# Editing a minibinder against a glutamate synthase domain

The target is the glutamate synthase alpha subunit C-terminal domain-containing protein from Alphaproteobacteria.

Target sequence: MSVRLRGTAGQSLGAFATQGLRLEVIGDANDYVGKGLSGGTIIVRPSAAAAFVAHENTIIGNTVLYGATSGKLFAAGQAGERLCVRNSGATAVVEGAGTNACEYMTGGRVVILGEVGDNFGAGMTGGMAFVYDPDGLFMDRVNPESLQVVRIGTSHWEAELKGLVEVHAEATDSALAARLLNEWDVEIGKFWQVVPTEIVPRLEMPLSDEEGAAADGGTPA

Starting binder: QTIDLNIYRYEDDDGRSGVLFGLPDEDELEDEDVREMIRELMRVMINRLREYDPEEADYYEEELENVSDEGLVRLLSIVFQAASEAAENAQ

Modelled complex:
């Protein structure tokens, strides 16, 4: 079942979604989007009048996907603070986030195509994040305790990241995502992969073909 | 099949906020497929609400069975609010 909403959604949009529901908002939403999400797909994209610089503006509020267990969120714009806190299995693609993103995350996949706030990834014990960092600001924002923060070191992880960006671009018609995909060979070098150290041995693929990838990193392309 | 709805945010004098749904064209309620899609959306919300408050979910399930076709969109707004508040209050 697909539902398309035009306008400004209130708090807790899509928290009720389950497998088989596709909920698209053309406009914006507020706090708690997808809180406790346990399936389905939420899409938030700007109206045509606002689309030109959407990635520079907030389109969903604070505490998005808090405690989510599964499902997907694609937002063509910035999220607020506490994105994906306690997420255990949901997939998200957003174009920026505030402070405390991915705090206490235990599972899932999160792609942030823009700047994050302070204390990124504090208490992460599972899941994985990819962060687009063209300006080299991310390493000052991440909480490094018990995390590996590396460049994309294998074709496997590059394909996973690119696949998520492709799905996001198709779902939201994101101008930012379209540009990144058009320039992918250059832009891939501007991403960080963020993984809790504890789960690295259990990953389906190594983070690097060479053990020195983290030592080579630290500054984006 | 996709249903299209307008969604309007409101805020009362006490600072509480909510949403109201509308159809882009009121004549869409004449379409049985549109009515059934609105009912199915409410069933998804009621089923989610049941995880937090089974008695309230039973109440809205009965309301859904008894609602007139003309009342569907108003009931959707009410059920949406109830499901959203339950999810918001869950820790």
């Amino acid at each position: 079942m697909s539902v398309r909403l035009r306008g400004t959604a209130g708090q807790s949009l899509g928290a009720f979604a389950t497998q088989g529901l596709r909920l698209e908002v053309i406009g914006d939403a507020n706090d708690y989007v997808g809180k406790g999400l346990s399936g389905g797909t939420i899409i938030v994209r700007p109206s045509a009048a606002a689309a030109f610089v959407a990635h520079e503006n907030t389109i969903i509020g604070n505490t998005v996907l808090y405690g989510a267990t599964s499902g997907k969120l694609f937002a063509a714009g910035q999220a607020g603070e506490r994105l994906c806190v306690r997420n255990s299995g949901a997939t998200a693609v957003v174009e920026g986030a505030g402070t405390n993103a991915c705090e206490y995350m235990t599972g899932g996949r999160v792609v942030i195509l823009g700047e994050v706030g302070d204390n990124f990834g504090a208490g992460m014990t599972g899941g994985m994040a990819f962060v687009y960092d063209p300006d080299g600001l991310f390493m000052d924002r991440v909480n490094p305790e018990s995390l590996q923060v590396v460049r994309i070191g294998t074709s496997h992880w590059e394909a996973e990241l690119k696949g998520l960006v492709e799905v996001h671009a198709e779902a939201t018609d994101s101008a930012l995502a379209a540009r990144l995909l058009n320039e992918w060979d250059v832009e891939i070098g501007k991403f960080w992969q963020v993984v809790p150290t504890e789960i690295v041995p259990r990953l389906e693929m190594p983070l690097s073909d060479e053990e020195g990838a983290a030592a080579d990193g630290g500054t984006p392309a | 099949q996709t249903i299209d709805l307008n969604i309007y945010r409101y805020e009362d004098d006490d600072g509480r906020s909510g949403v109201l749904f509308g159809l882009p064209d009121e004549d869409e309620l004449e379409d049985e497929d549109v009515r059934e899609m609105i009912r199915e959306l409410m069933r998804v919300m009621i089923n989610r609400l049941r995880e937090y408050d089974p008695e309230e979910a039973d109440y809205y399930e009965e309301e859904l069975e008894n609602v007139s076709d003309e009342g569907l969109v108003r009931l959707l707004s009410i059920v949406f609010q109830a499901a959203s508040e339950a999810a918001e209050n869950a820790q």

All structures and binding effects here are computed predictions, not experimental measurements.

## Candidate 1: threonine 2 to tyrosine, aspartate 4 to glutamate, leucine 41 to methionine, phenylalanine 80 to alanine

Binder Thr2 and Asp4 both meet target Arg4. Binder Leu41 rests against target Met1, Val3 and Leu21, and binder Phe80 against target Phe16. These edits are expected to lower affinity, so the starting binder remains the baseline.

Glu4 moves its salt bridge to target Arg6, Tyr2 leaves Arg4, Met41 loses Leu21, and Ala80 no longer reaches Phe16. Thinner hydrophobic packing is a plausible cause.

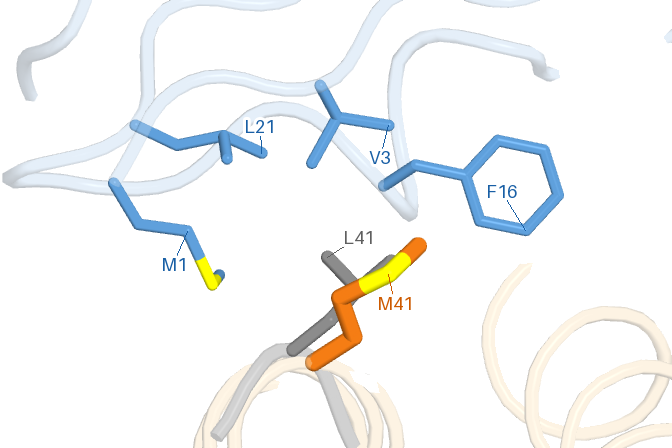
Leucine 41 to methionine beside target Met1, Val3, Phe16 and Leu21, with the old side chain gray, the new one orange and target residues blue. These views use one predicted model apiece and draw its polar contacts as dashes; the discussion ignores those that don't recur across predictions.

## Candidate 2: threonine 2 to serine, asparagine 6 to glutamine, glutamate 40 to leucine, glutamate 88 to proline

Binder Thr2, Asn6 and Glu40 lie near the target's N-terminal strand. Binder Glu88, in the fourth helix, touches target Tyr32 and makes a backbone hydrogen bond to Lys35. With these edits, predicted binding suffers, and the baseline stays.

Ser2 loses target Arg4, and Pro88 loses Tyr32 but keeps the Lys35 bond. Proline may also strain the helix, though no single cause stands out.

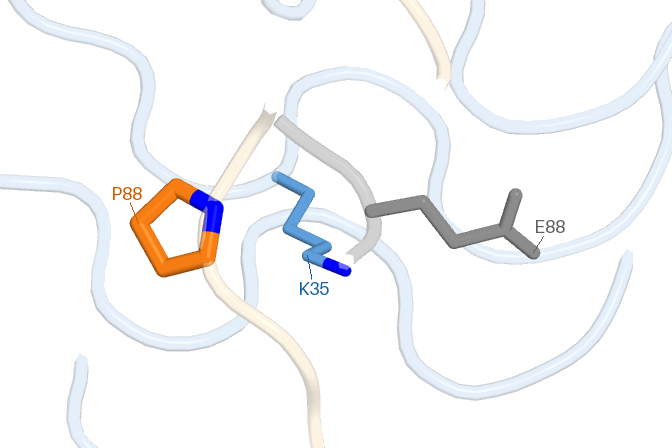
Glutamate 88 to proline near target Lys35, with the old binder laid onto the new pose.

## Candidate 3: isoleucine 3 to leucine, arginine 9 to proline

In the binder's first strand, Ile3 pairs its backbone with target Ser2 and Arg4 and touches Val3, while Arg9 leans on target Thr8. Bottom line on this pair: improved predicted binding. It becomes the baseline.

Leu3 and Pro9 keep their predecessors' partners, so the contacts do not explain the gain.

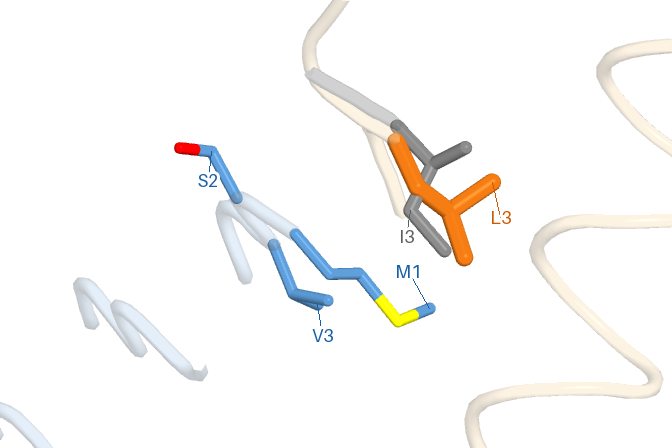
Isoleucine 3 to leucine beside target Met1, Ser2 and Val3.

## Candidate 4: tyrosine 8 to leucine, valine 44 to isoleucine, glutamate 88 to serine

Binder Tyr8 grazes target Thr8, Val44 touches target Phe16, and Glu88 now lies against target Gln11 and Tyr32. The edits are expected to leave affinity about intact, and the baseline stays.

Ile44 slips off Phe16, while Ser88 hydrogen-bonds to target Ser12 and Lys35. New polar contacts may offset lost packing.

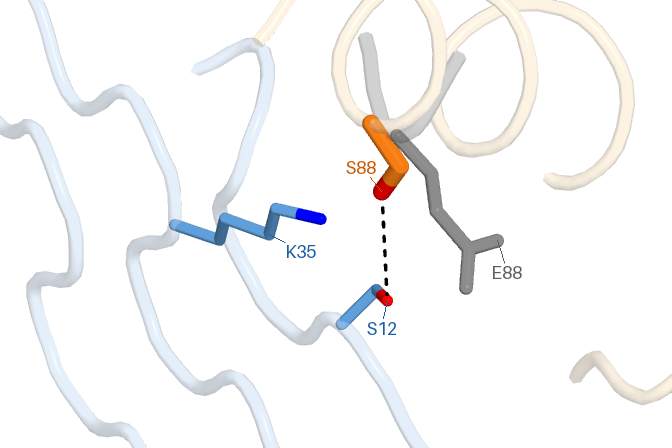
Glutamate 88 to serine near target Ser12 and Lys35, with the old binder laid onto the new pose.

## Candidate 5: valine 44 to phenylalanine, arginine 48 to serine, phenylalanine 80 to tyrosine, glutamate 88 to leucine

Binder Val44, Arg48 and Phe80 surround target Phe16, and Arg48 also bonds to the target backbone at Ala15 and Gly36. Binder Glu88 touches target Gln11 and Tyr32. With this set, modelled binding improves, and all four edits carry forward.

Phe44 reaches target Met1, Gly20 and Leu21. Ser48 and Tyr80 stay on Phe16, and Leu88 stays on Tyr32. Broader nonpolar coverage may outweigh the arginine's lost hydrogen bonds.

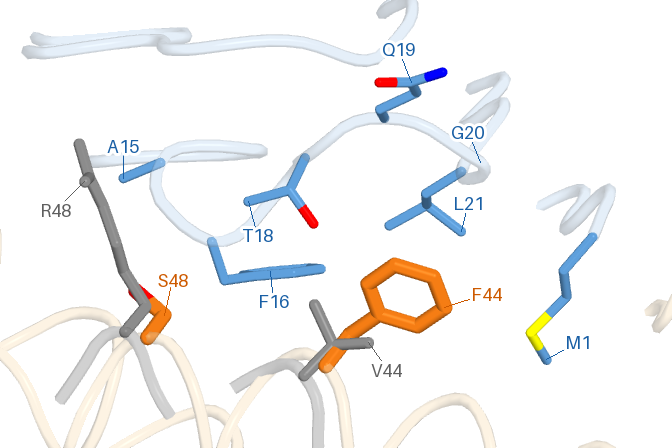
Valine 44 to phenylalanine and arginine 48 to serine near target Met1, Ala15, Phe16, Gly20 and Leu21.

## Candidate 6: leucine 3 to glutamine, asparagine 6 to alanine, isoleucine 7 to leucine, serine 17 to leucine

Binder Leu3 pairs with the start of the target strand, and Ile7 covers target Leu5 through Ala9. Binder Asn6 and Ser17 only brush the target. Bottom line: much poorer predicted binding, so the baseline holds.

Leu7 keeps the isoleucine's contacts, but Gln3 loses both backbone pairings and the packing on target Val3. A polar side chain here may let the strand end peel away.

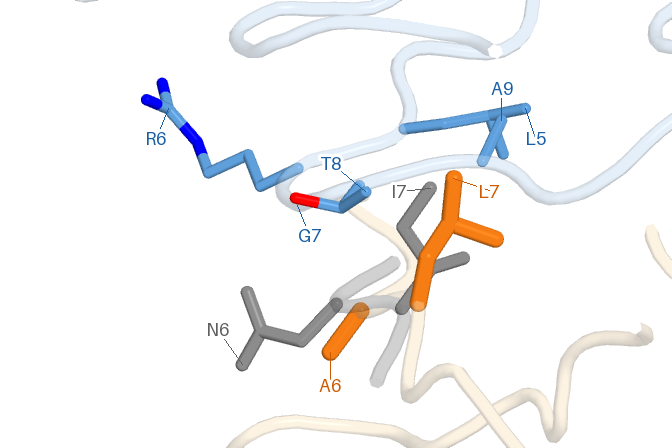
Isoleucine 7 to leucine and asparagine 6 to alanine along target Leu5 through Ala9.

## Candidate 7: isoleucine 7 to valine, serine 84 to asparagine

Binder Ile7 spans target Leu5 through Ala9, while Ser84 skims target Gln11 and Ser12. These edits are expected to leave affinity roughly unchanged and are not kept.

Val7 gives up target Leu5 but adds a backbone bond with Thr8, and Asn84 bonds to the backbone of target Gln11. Valine's strand-friendly branched shape probably makes it an adequate substitute.

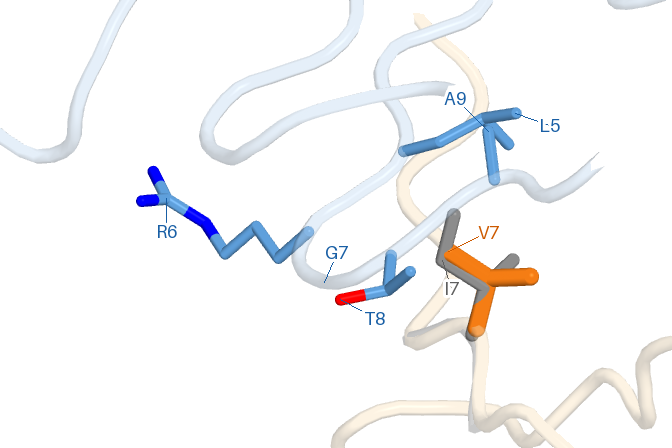
Isoleucine 7 to valine along target Leu5 through Ala9.

## Candidate 8: leucine 5 to isoleucine, asparagine 6 to isoleucine, leucine 41 to methionine, methionine 45 to valine

Binder Leu5 pairs with target Arg4 and Arg6 and touches the target's own Leu5, while binder Asn6 grazes Arg6. Binder Leu41 covers target Met1, Val3 and Leu21, and Met45 meets target Phe16. Predicted binding suffers, and the baseline stays.

The strand pairing survives, but binder Phe21 loses target Leu5, and Met41 trades target Leu21 for Phe16. The nonpolar surfaces may fit less snugly.

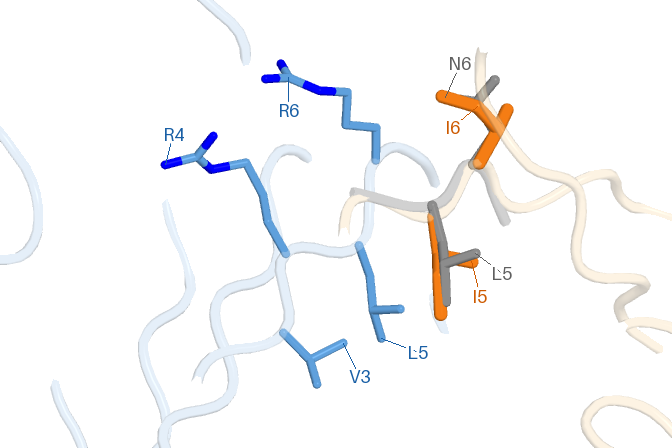
Leucine 5 to isoleucine and asparagine 6 to isoleucine along target Val3 through Arg6.

## Candidate 9: leucine 5 to phenylalanine, isoleucine 7 to lysine, serine 48 to glycine, alanine 87 to glutamine

Binder Leu5 and Ile7 grip the target strand, Ser48 touches target Phe16, and Ala87 makes a backbone bond to target Lys35. Bottom line: far poorer predicted binding, and the baseline is retained.

No reliable bound arrangement emerges. A bulky ring and a charge could disrupt the paired strand's nonpolar face, and glycine could loosen the second helix.

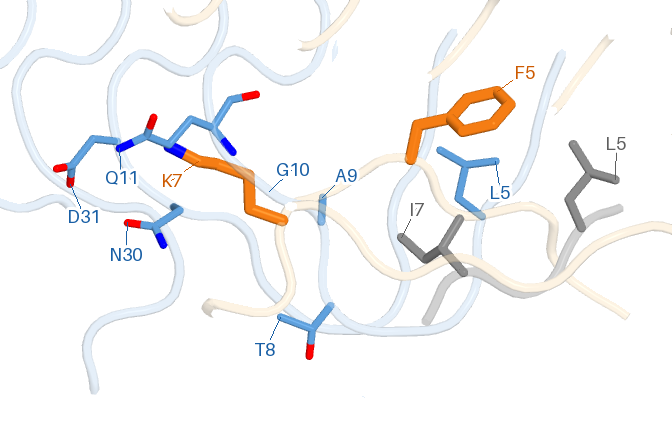
Isoleucine 7 to lysine and leucine 5 to phenylalanine near target Leu5, Thr8 and Ala9, laid onto the baseline pose.

## Candidate 10: threonine 2 to valine, glutamate 40 to alanine

Binder Thr2 touches target Ser2 and Arg4, and binder Glu40 touches target Met1. The edits are expected to leave affinity essentially intact, and the baseline stays.

Both replacements keep those contacts, suggesting that neither the hydroxyl nor the charge is essential.

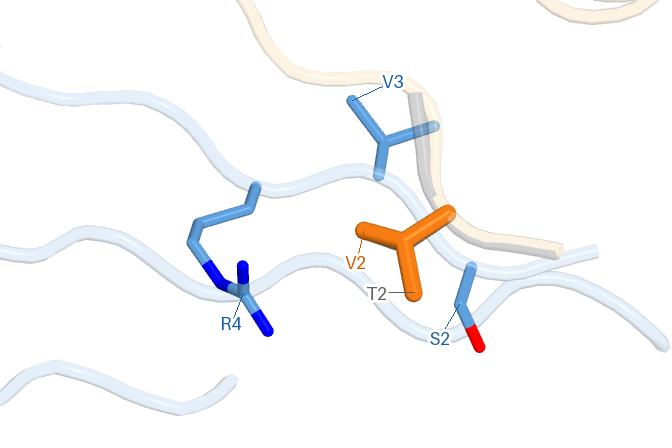
Threonine 2 to valine beside target Ser2, Val3 and Arg4.

## Candidate 11: threonine 2 to glutamate, leucine 3 to lysine, isoleucine 7 to valine, phenylalanine 44 to tryptophan

Binder Thr2, Leu3 and Ile7 line the target strand, and Phe44 covers target Met1, Gly20 and Leu21. Modelled binding suffers greatly, so nothing carries forward.

Glu2 forms salt bridges with target Arg4 and Arg22 but approaches the like-charged Glu24. Trp44 shifts toward target Thr18 and Gln19. Lys3 loses its strand pairing, as Gln3 did, making it a likelier cause than the previously tolerated Val7.

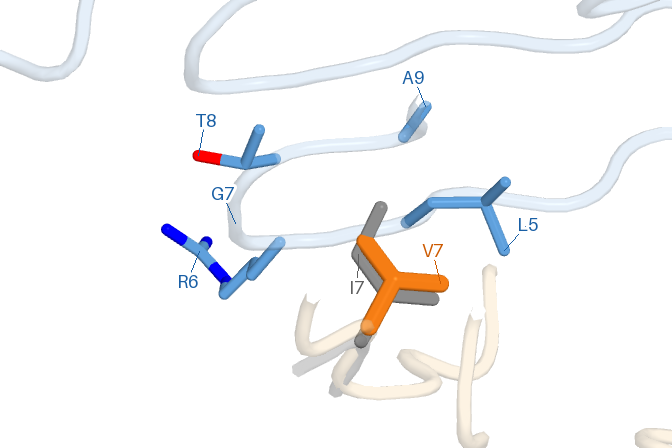
Isoleucine 7 to valine beside target Leu5, Arg6, Gly7, Thr8 and Ala9.

## Candidate 12: aspartate 4 to arginine, leucine 5 to asparagine, methionine 37 to phenylalanine

Binder Asp4 forms a salt bridge with target Arg4, binder Leu5 anchors the strand pairing, and Met37 brushes target Met1. Bottom line: much poorer predicted binding, leaving the baseline in place.

The complex cannot be modelled with confidence. The new arginine would face positive target Arg4 and Arg6, and Asn5 would put a polar group against target Leu5.

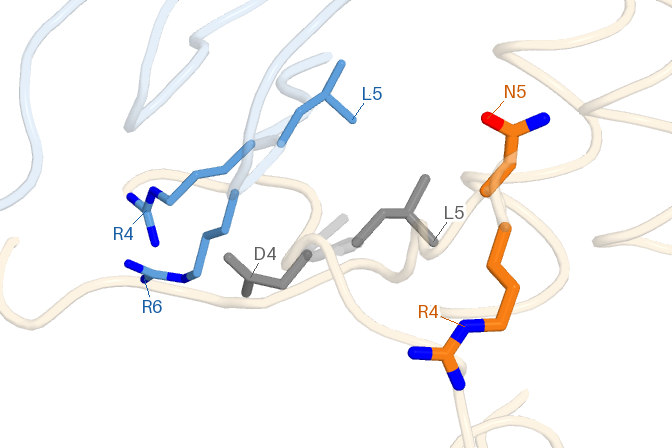
Leucine 5 to asparagine and aspartate 4 to arginine near target Arg4, Leu5 and Arg6, laid onto the baseline pose.

## Candidate 13: valine 19 to threonine, leucine 41 to phenylalanine, tyrosine 52 to isoleucine

Binder Val19, in the second strand, touches target Ala9. Binder Leu41 covers target Met1, Val3 and Leu21, and Tyr52 has no lasting target contact. These edits are expected to raise affinity and form the new baseline.

Phe41 keeps all three partners and adds target Phe16. Thr19 hydrogen-bonds to the backbone of target Gly10, and binder Ser17 now pairs with target Gln11. Fuller packing and added hydrogen bonds may both contribute, while Ile52 remains off the interface.

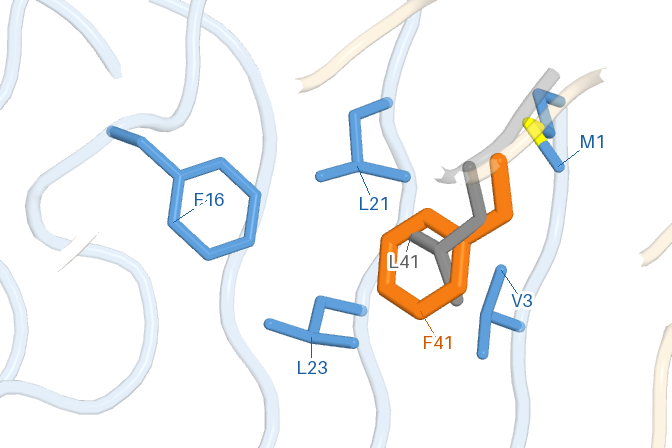
Leucine 41 to phenylalanine among target Met1, Val3, Phe16, Leu21 and Leu23.

## Candidate 14: glutamate 40 to isoleucine, phenylalanine 41 to asparagine, tyrosine 80 to asparagine, glutamine 91 to methionine

Binder Glu40 and Phe41 touch target Met1, Phe41 and Tyr80 flank target Phe16, and Gln91 grazes target Lys35. Predicted binding suffers severely, and the baseline holds.

No dependable docking is found. Swapping two aromatic rings for small polar groups probably leaves the hydrophobic patch poorly covered.

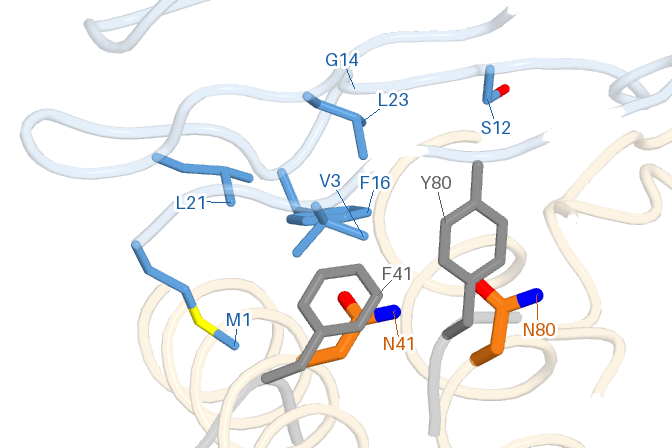
Phenylalanine 41 to asparagine and tyrosine 80 to asparagine near target Met1, Val3, Phe16 and Leu21, laid onto the baseline pose.

## Candidate 15: aspartate 4 to glutamate, serine 17 to glutamate, leucine 20 to glutamine, glutamate 63 to lysine

Binder Asp4 bridges to target Arg4, and Ser17 bonds with target Gln11 and Asn30. Binder Leu20 and Glu63 make no stable target contact. Bottom line: predicted binding largely unaffected, and the baseline stays.

Glu4 reaches both target Arg4 and Arg6, and Glu17 preserves the serine's bonds. The extra salt bridge may add little because it competes with water.

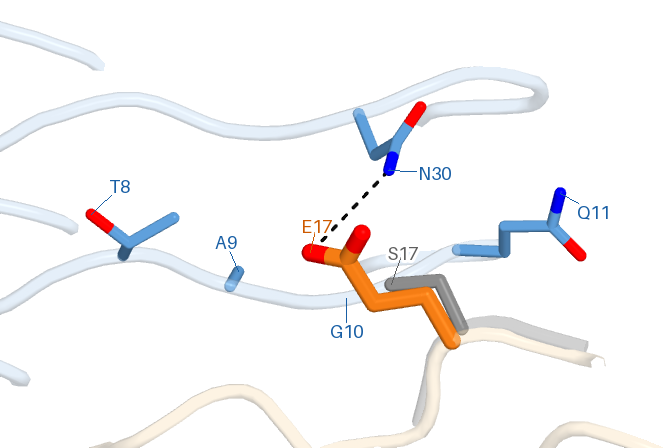
Serine 17 to glutamate near target Gly10, Gln11 and Asn30.

## Candidate 16: leucine 3 to asparagine, aspartate 4 to arginine, phenylalanine 41 to isoleucine, alanine 87 to serine

Binder Leu3 and Asp4 hold the target strand, Phe41 fills the patch around target Val3 and Leu21, and Ala87 touches target Ala15 and Phe16. The edits are expected to lower affinity sharply and are dropped.

The model yields no trustworthy complex. A polar residue at position 3, charge repulsion at 4 and a smaller side chain at 41 could each contribute.

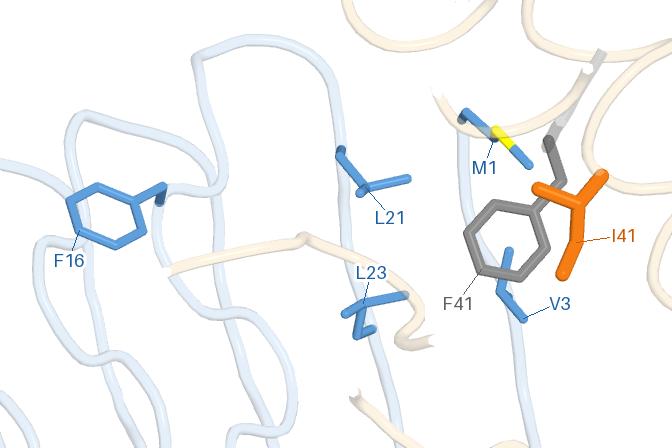
Phenylalanine 41 to isoleucine among target Met1, Val3, Phe16, Leu21 and Leu23.

## The final binder

The best design is candidate 13, which also carries the edits of candidates 3 and 5. It is predicted to bind far better than the starting binder, with a confidently modelled interface.

Final sequence: QTLDLNIYPYEDDDGRSGTLFGLPDEDELEDEDVREMIREFMRFMINSLREIDPEEADYYEEELENVSDEGLVRLLSIVYQAASEAALNAQ

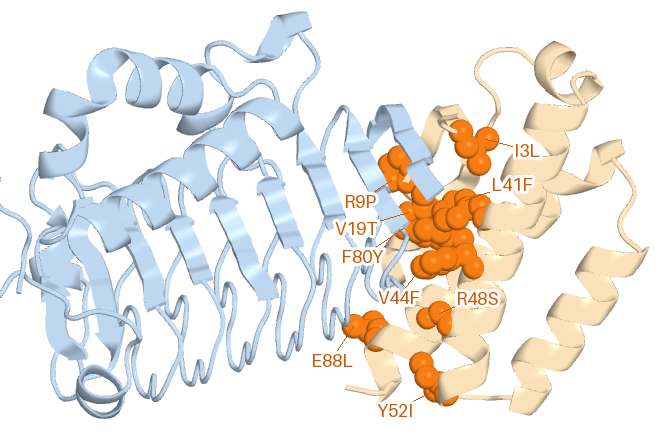
The final complex, with the target pale blue, the binder pale orange and side chains that differ from the start as orange spheres.

## What this target wants from a binder

The predictions favor a binder strand paired with target Ser2, Arg4 and Arg6. It carries aliphatic side chains, Leu3, Leu5 and isoleucine or valine at 7, with an acidic residue at 4 facing the target's arginines. On the second strand, binder Ser17 and Thr19 add hydrogen bonds to target Gly10, Gln11 and Asn30.

They also favor thorough cover of target Met1, Val3, Phe16 and Leu21. Binder Phe41 and Phe44 supply much of it, with Met45, Ser48, Tyr80, Ala83 and Ala87 closing around Phe16. Further along, binder Leu88 rests on target Tyr32 and Lys35.

The predictions disfavor polar or charged residues at binder positions 3, 5 and 7, arginine at 4, and giving up the rings at 41 and 80. Because the edits come in groups, these preferences for individual positions remain inferences.